Round by round: a minibinder against a bacterial transcriptional repressor

The target is a transcriptional repressor from a Verrucomicrobiaceae bacterium, possibly one domain of it. Target sequence: MTRGDHKRAAEFMARARDYWKNLGGRVTPGKAAVCRLVAAKDSAFTVETLWEEARRQGCKVSLSALYRTVNDLQAADLIREMHHAGGHRSFITTFAAPAPHLRCRICGRIDSVDEPLLVDVIRTVAGNSGFKMERIFIQIESECVSCGDAAE

The binder is an 89-residue minibinder. Starting sequence: MSKSSSLFDSSNPRVREISILLETDPKNYNYNVQFRFKAKFKSLKDILIAIALIIAKIFKLSKDPKYKSQKDIQKEIDKSVEKFEKLLQ

The two are predicted to dock like this:
Amino acid sequence: MTRGDHKRAAEFMARARDYWKNLGGRVTPGKAAVCRLVAAKDSAFTVETLWEEARRQGCKVSLSALYRTVNDLQAADLIREMHHAGGHRSFITTFAAPAPHLRCRICGRIDSVDEPLLVDVIRTVAGNSGFKMERIFIQIESECVSCGDAAE
Amino acid sequence: MSKSSSLFDSSNPRVREISILLETDPKNYNYNVQFRFKAKFKSLKDILIAIALIIAKIFKLSKDPKYKSQKDIQKEIDKSVEKFEKLLQ
């Protein structure tokens, strides 16, 4: 993680703690672990991929507690749900850096597209309308090479 | 790791959906939509061009008082995507 990633993650964690404090609760170890996983995200995620990552890291959080934590983070305006006609729910953090992402719809692996010209075009189009872009998130759902070959 | 080693084939990207979230300052255009493609793109470059055109259309439609809701905008974007797919074939 870069220095900017650490600062962004620390701010995310502070805002999550403030949200739960204002509800009269405290941050349990399970909520804190989930928040750290989410705060490190720079791409879209699902509850399912977040749960798999939590289990891989030895985080002892139940699936139901994970769903409640994600719902809390959404209510706190710390994550945004992507609109999805396919029925599965994807989220980004409100701190996500603007970049297009390729995501495998089968395994969930993600690669970022390093294409600054696209971001510049988007900002220019918005500026022509008198607006500054605050957040740009673009996810391209595809099949990675490994999953695409196997699905044949 | 080598930069030539990629999870995705840029010459056959196998795209199914594109999801876009845009937020502005002032907060007038909060847009959260997805699109499904029926045709295969021939390259990642074509996908990036399609994304730029879709976003330009989103801003054009969002300024048009005829289009009152995000659902109405989505319907017009779906039509534009279909036309774009035909041009790529």

Both the structures and the binding outcomes here come from computation; nothing was measured in a laboratory.

Where does the binder sit? Its strand 1 (residues 17 to 26) pairs with a target strand running roughly from M133 to E141. Its helix 2 lies over a hydrophobic patch that includes I122, V125, A126, I138 and I140. Near its start, L7 and F8 meet the target's L102, R103, C104, R109 and D111. Charges are mixed: R80, R105, R109 and R135 are basic, while D111, E141 and E143 are acidic. Each round below tests its substitutions on the reference, meaning the best design so far.

1. What's L7H + F8W + L21Y + P26L likely to do to binding?
Prediction: Likely enhance it, so this variant becomes the reference. In helix 1, L7 packs on the target's R109 and D111; H7 keeps R109 and adds a hydrogen bond to it. In the following loop, W8 holds most of F8's contacts, including L102 and C104, and gains a hydrogen bond to D111. On strand 1, Y21 still packs on F137 but leaves R80 and M82, while L26 stays on F131 as P26 did. Side chains that can hydrogen-bond probably suit R109 and D111 better, though the four changes aren't separated.

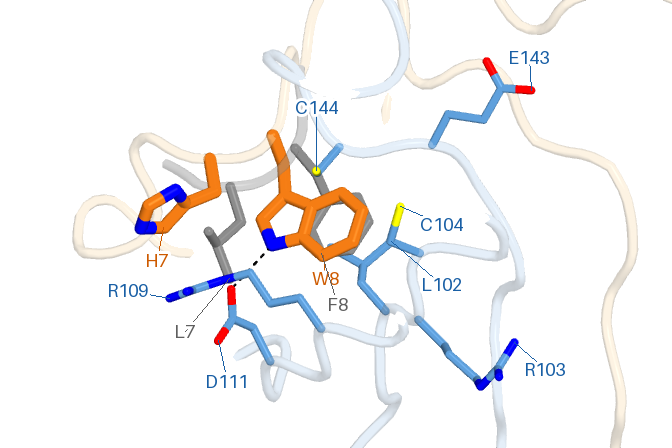
Close-up of L7H and F8W, old side chains gray, new ones orange, and target residues including R109 and D111 blue. The close-ups each come from a single predicted structure, whose polar contacts are dashed; the description keeps to bonds found in a majority of the models.

2. Is V15A + D25G a neutral change as far as binding goes?
Prediction: Yes, neutral; the reference stays. V15, in the loop before strand 1, packs on the target's I140. A15 gives that up, but its backbone hydrogen-bonds to S142. D25, on strand 1, pairs with K132 through its backbone and also hydrogen-bonds to K132's backbone through its side chain; G25 has no side chain and only grazes K132 and R135. The pose shifts, and N12 gains a hydrogen bond to E143. These gains may offset the losses.

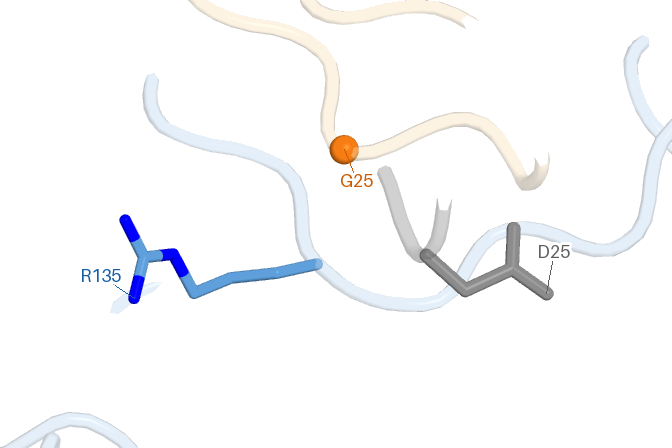
Close-up of D25G near the target's R135, with the old binder laid onto the new pose.

3. If we make S19L + Y21I + Q34L + F59Y, do we lose affinity?
Prediction: Yes, affinity falls steeply, and the reference stays. On strand 1, S19 pairs with the target's Q139, but L19 pairs with E141 instead. Y21 packs on I92 and F137; I21 moves to H83 and Q139. Q34, on strand 2, has only light contact to lose. In helix 2, F59 packs on V125, A126, F131 and M133, whereas Y59 keeps none of them and meets S129. The pose shifts too. Tyrosine's polar hydroxyl may fit that hydrophobic patch poorly, but the round doesn't isolate it.

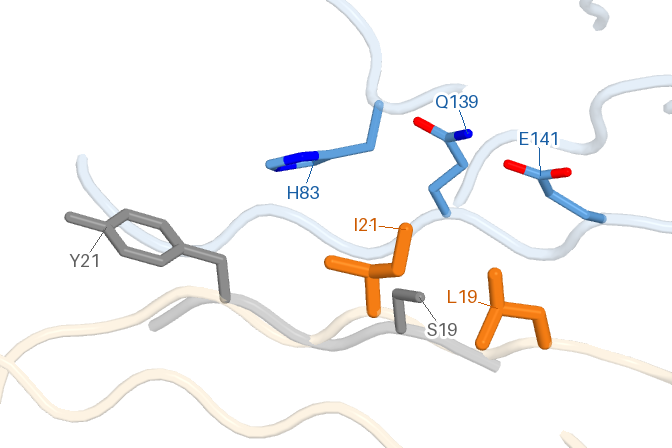
Close-up of S19L and Y21I near the target's H83, Q139 and E141, with the old binder laid onto the new pose.

4. How would you characterise the impact of M1Y + W8I + D25Q + I47S on the bound state?
Prediction: The bound state is strongly destabilised; the reference stays. Before the change, M1 merely brushes D114 and E115, W8 packs across L102, R103 and C104 and hydrogen-bonds to D111, D25 engages K132, and I47 in helix 2 packs on I140. The variant can't be placed reliably, so there are no new contacts to interpret. One possible factor is that isoleucine's side chain can't make W8's hydrogen bond to D111.

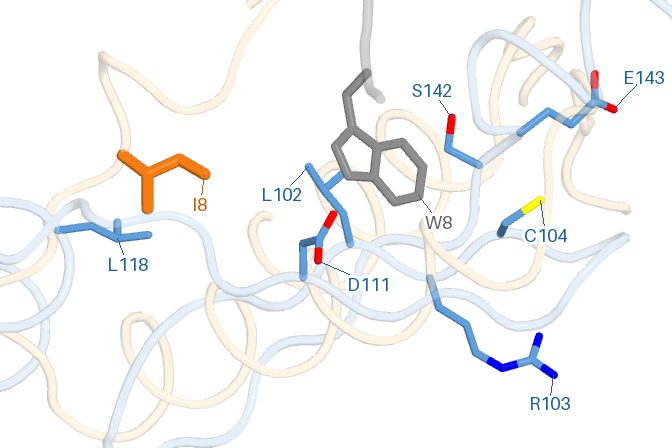
Close-up of W8I near target residues including L102, C104 and D111, with the variant laid onto the earlier design's pose.

5. What's the binding outcome of H7Q + E23W + T24N + L44F?
Prediction: A reduction, so the reference stays. Q7 still packs on the target's R109 but loses H7's hydrogen bond to it. On strand 1, E23 forms salt bridges with R80 and R135; W23 packs on I92, R135 and F137 instead. N24 loses T24's packing on F131 and M133. In helix 2, F44 trades V113 for L102. Removing a negative charge that faces two arginines is a likely cost, though it is only one of four changes.

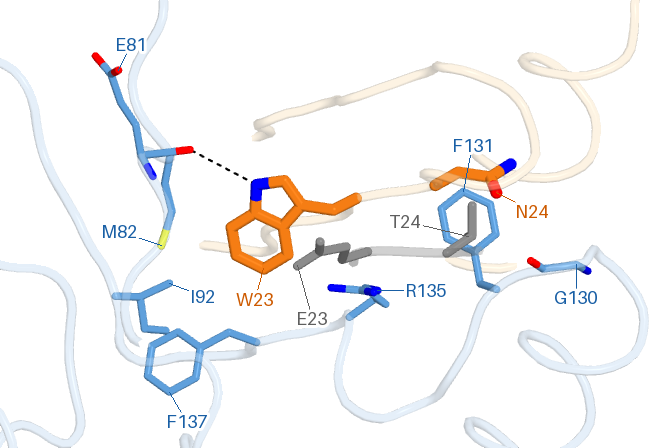
Close-up of E23W and T24N near target residues including I92, F131, R135 and F137.

6. Sort R14K + E17S into one of three bins: stronger binder, weaker binder, or no change.
Prediction: No change; the reference stays. R14, in the loop, makes salt bridges with the target's E143 and D149 and packs on G148. K14 loses all of these but keeps the backbone hydrogen bond to S142. At the start of strand 1, E17 sits near E141, a like charge; S17 hydrogen-bonds to E141 and keeps the backbone pairing. Relief of that repulsion may balance the lost salt bridges.

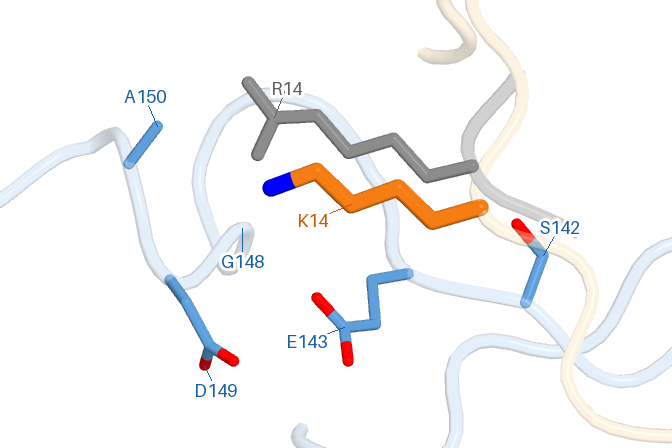
Close-up of R14K near target residues including S142, E143, G148 and D149.

7. What's L22M + L48I + F59M + K63L likely to do to binding?
Prediction: Likely diminish it; the reference stays. On strand 1, M22 packs on the target's M133 and I136 just as L22 does. In helix 2, I48 keeps P100 and E115 and adds L118, L63 stays on S129, and M59 keeps V125, A126 and F131 but loses M133. Elsewhere, Y29 no longer packs on F131. These contacts explain the drop only in part; losing F59's aromatic ring may contribute.

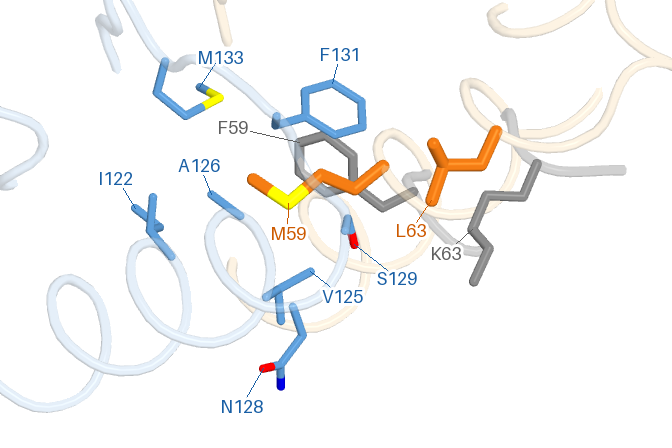
Close-up of F59M and K63L near target residues including V125, A126, S129 and M133.

8. Is R14N + R16E + I18W + N32T a neutral change as far as binding goes?
Prediction: No, it's detrimental, and the reference stays. N14 swaps R14's salt bridges with the target's E143 and D149 for a hydrogen bond to G148's backbone. R16 pairs with E141 and forms a salt bridge with E143, while E16 holds no steady contact. W18 gains packing on I140 and S142, and T32 loses N32's contacts with H83. The pose shifts. A negative charge at 16 is probably repelled by acidic E141 and E143, though the other changes may also matter.

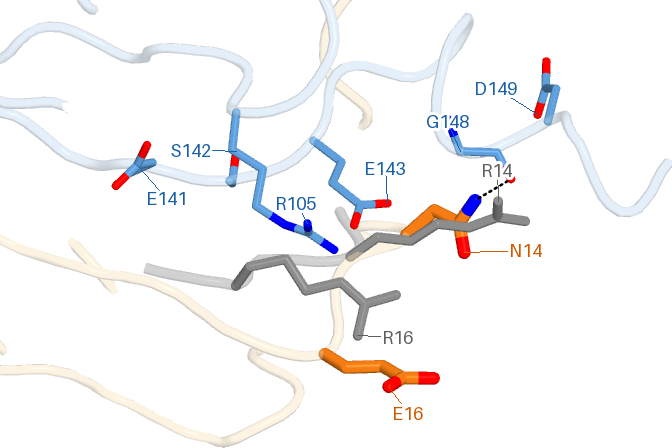
Close-up of R14N and R16E near target residues including R105, E141, E143 and D149.

9. If we make W8R + E17R, do we lose affinity?
Prediction: Yes, affinity falls sharply; the reference stays. W8 packs on the target's L102, R103, C104 and neighbours and hydrogen-bonds to D111. R8 leaves them all and only skims D149 and E152, and H7 loses its contacts with R109 and V145 as well. R17 does gain a salt bridge with E141, which evidently doesn't compensate. Arginine probably can't stand in for tryptophan's large aromatic surface.

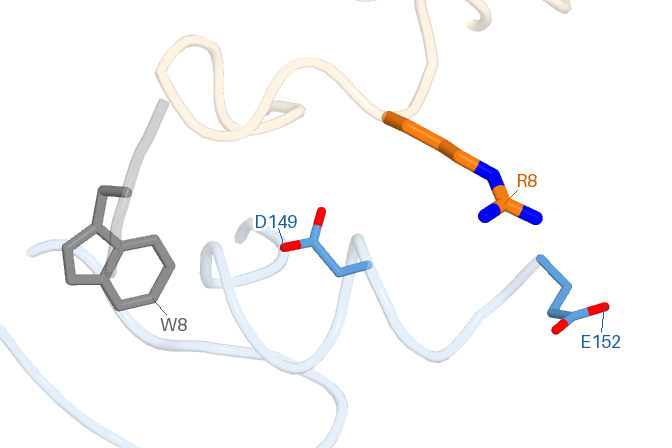
Close-up of W8R near the target's D149 and E152, with the old binder laid onto the new pose.

10. How would you characterise the impact of R16K + E17K + D25N + L26M on the bound state?
Prediction: The bound state is essentially unaltered, and the reference stays. K16 loses R16's salt bridge with the target's E143 but keeps its packing on R105 and its backbone pairing with E141. K17 keeps its pairing with E141 and no longer sets a like charge beside it. N25 retains D25's contacts with K132, and M26 still packs on F131. The likely reason is that most of the chemistry is conserved, including a positive charge at 16.

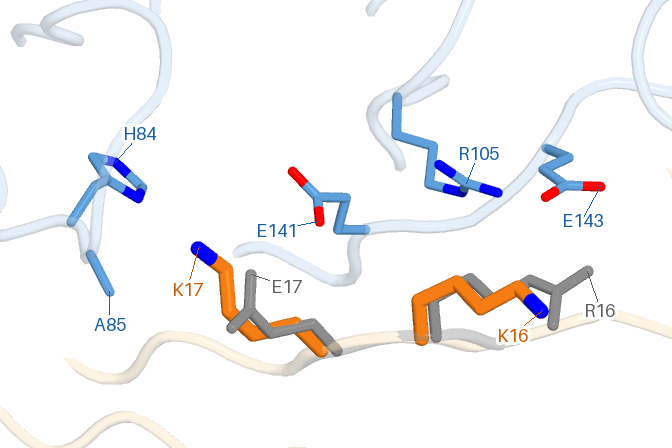
Close-up of R16K and E17K near target residues including R105, E141 and E143.

11. What's the binding outcome of I20L + L22V?
Prediction: A large reduction; the reference stays. Both residues are on strand 1. I20 only grazes the target's F137 and I138, whereas L20 packs on I138. V22 keeps L22's packing on I136 but loses M133, and T24 loses M133 as well. Valine is smaller than leucine, which may explain the lost contact, but the contacts alone don't account for so large a fall.

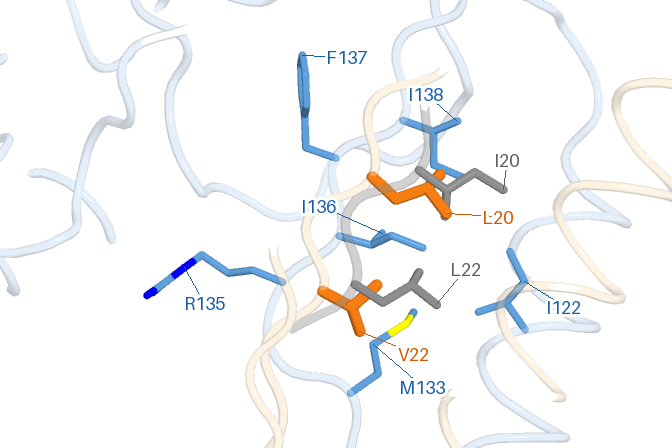
Close-up of I20L and L22V near target residues including M133, I136 and I138.

12. Sort V15A + T24I into one of three bins: stronger binder, weaker binder, or no change.
Prediction: Stronger binder, and this variant becomes the reference. A15 gives up V15's packing on the target's I140 for a backbone hydrogen bond to S142. On strand 1, T24 packs on F131 and M133, while I24 lightly touches M133, R135 and I136. The pose shifts, N12 hydrogen-bonds to E143, and R14's backbone reaches R105. Those loop gains also accompany V15A in round 2, which is neutral, so they don't explain the improvement by themselves. Hydrophobic I24 may suit M133 and I136, but this remains an inference.

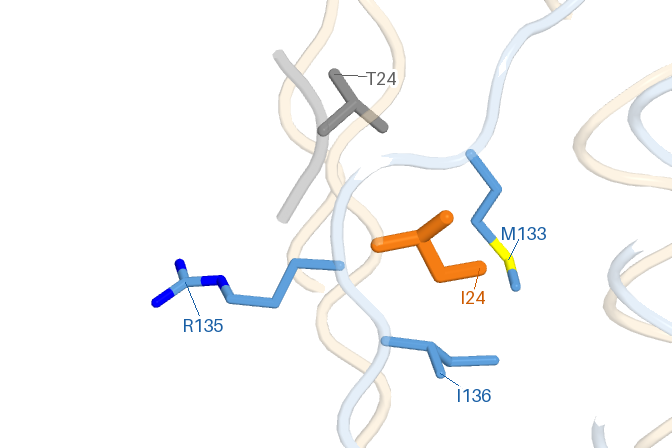
Close-up of T24I near the target's M133, R135 and I136, with the old binder laid onto the new pose.

13. What's R14Q + S19K likely to do to binding?
Prediction: Likely nothing; the reference stays. In the shifted pose, R14 forms salt bridges with the target's E143 and E152, and Q14 keeps no steady contact. K19 preserves S19's backbone pairing with E141. N12 loses E143 and G148, but R16 gains a hydrogen bond to E143's backbone and E17's backbone gains one to S142. The new hydrogen bonds may make up for the lost charge pairs.

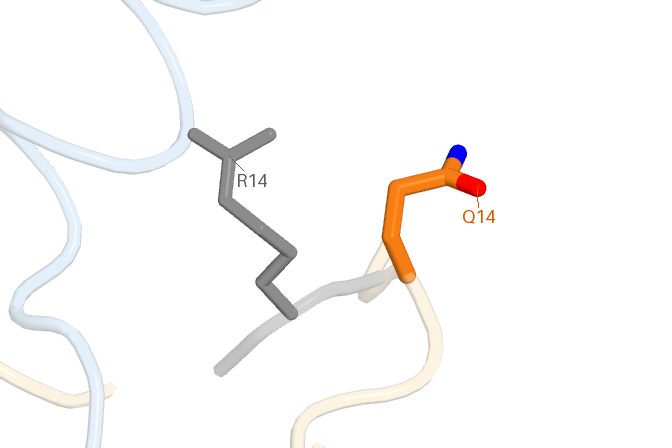
Close-up of R14Q with the old binder laid onto the new pose; no target residue is close enough to be drawn.

14. Is A15H + I24Y a neutral change as far as binding goes?
Prediction: No, it's strongly detrimental, and the reference stays. H15 still hydrogen-bonds to the target's S142, now through its side chain rather than its backbone. Y24 brushes R135 and I136 but loses I24's touch on M133. N12 also loses E143 and G148, and R14's backbone loses R105. Both new side chains are much bulkier, which may disturb the loop and strand; the round can't say which matters more.

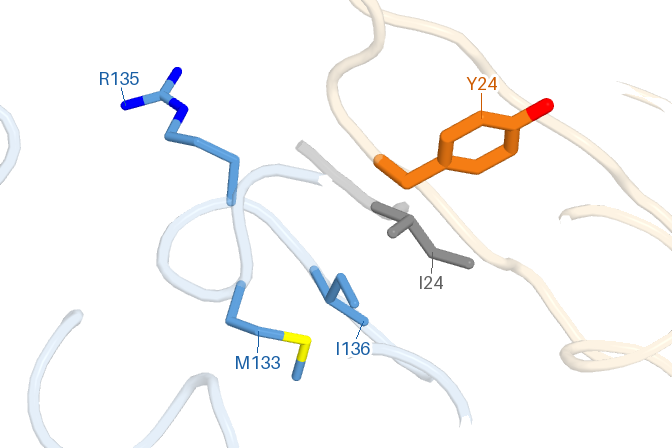
Close-up of I24Y near the target's M133, R135 and I136.

15. If we make S62H + K63S, do we lose affinity?
Prediction: Yes, affinity falls; the reference stays. Both positions are near the end of helix 2. H62 packs on the target's F131, which S62 only grazes. K63 hydrogen-bonds to S129's backbone and packs on S129 and F131, while S63 keeps only F131. The loop contacts from N12 and R14's backbone disappear too. Serine is probably too short to replace lysine's reach to S129.

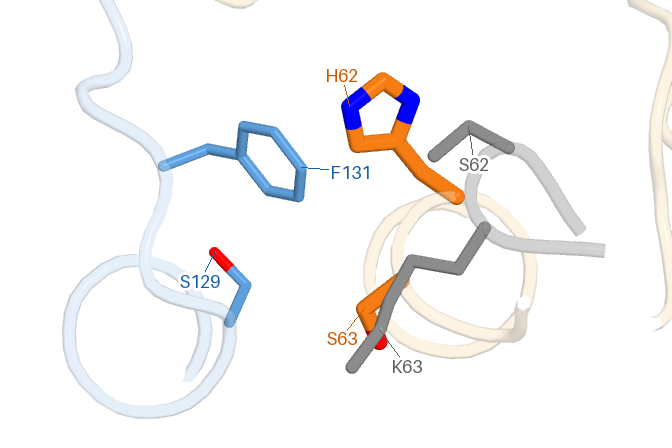
Close-up of S62H and K63S near the target's S129 and F131.

Which design finishes as the best? The round 12 variant, carrying L7H, F8W, V15A, L21Y, T24I and P26L, with predicted binding far stronger than the start's. Final sequence: MSKSSSHWDSSNPRAREISIYLEIDLKNYNYNVQFRFKAKFKSLKDILIAIALIIAKIFKLSKDPKYKSQKDIQKEIDKSVEKFEKLLQ

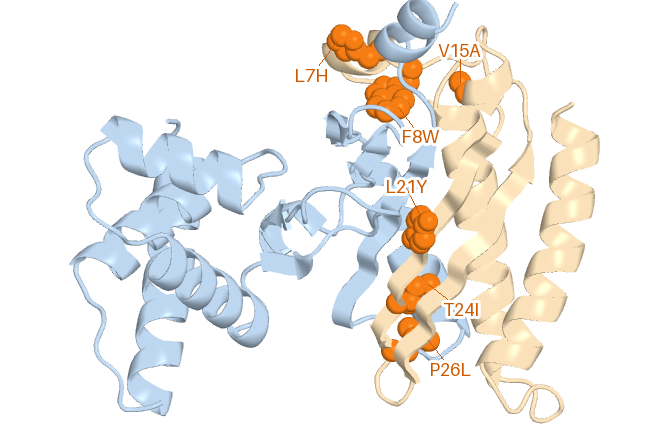
The whole final complex, target pale blue and binder pale orange, with side chains that differ from the start as orange spheres.

What does this target want from a binder? The predictions favor a large aromatic at position 8 that can also hydrogen-bond to D111; both rounds that replace W8 fall steeply, though never with W8 changed alone. H7 complements R109. On strand 1, an acid at 23 answers R80 and R135, leucine at 22 looks safest, and 24 seems to prefer a modest hydrophobic residue to asparagine or tyrosine. In helix 2, phenylalanine at 59 and isoleucine at 47 suit the hydrophobic patch, and lysine at 63 reaches S129. Position 16 accepts arginine or lysine, but glutamate there is a risk beside E141 and E143. Positions 14 and 17 look more forgiving, since several replacements leave predicted binding unchanged. Most of these lessons come from combined substitutions, so they are best treated as leads to test one at a time.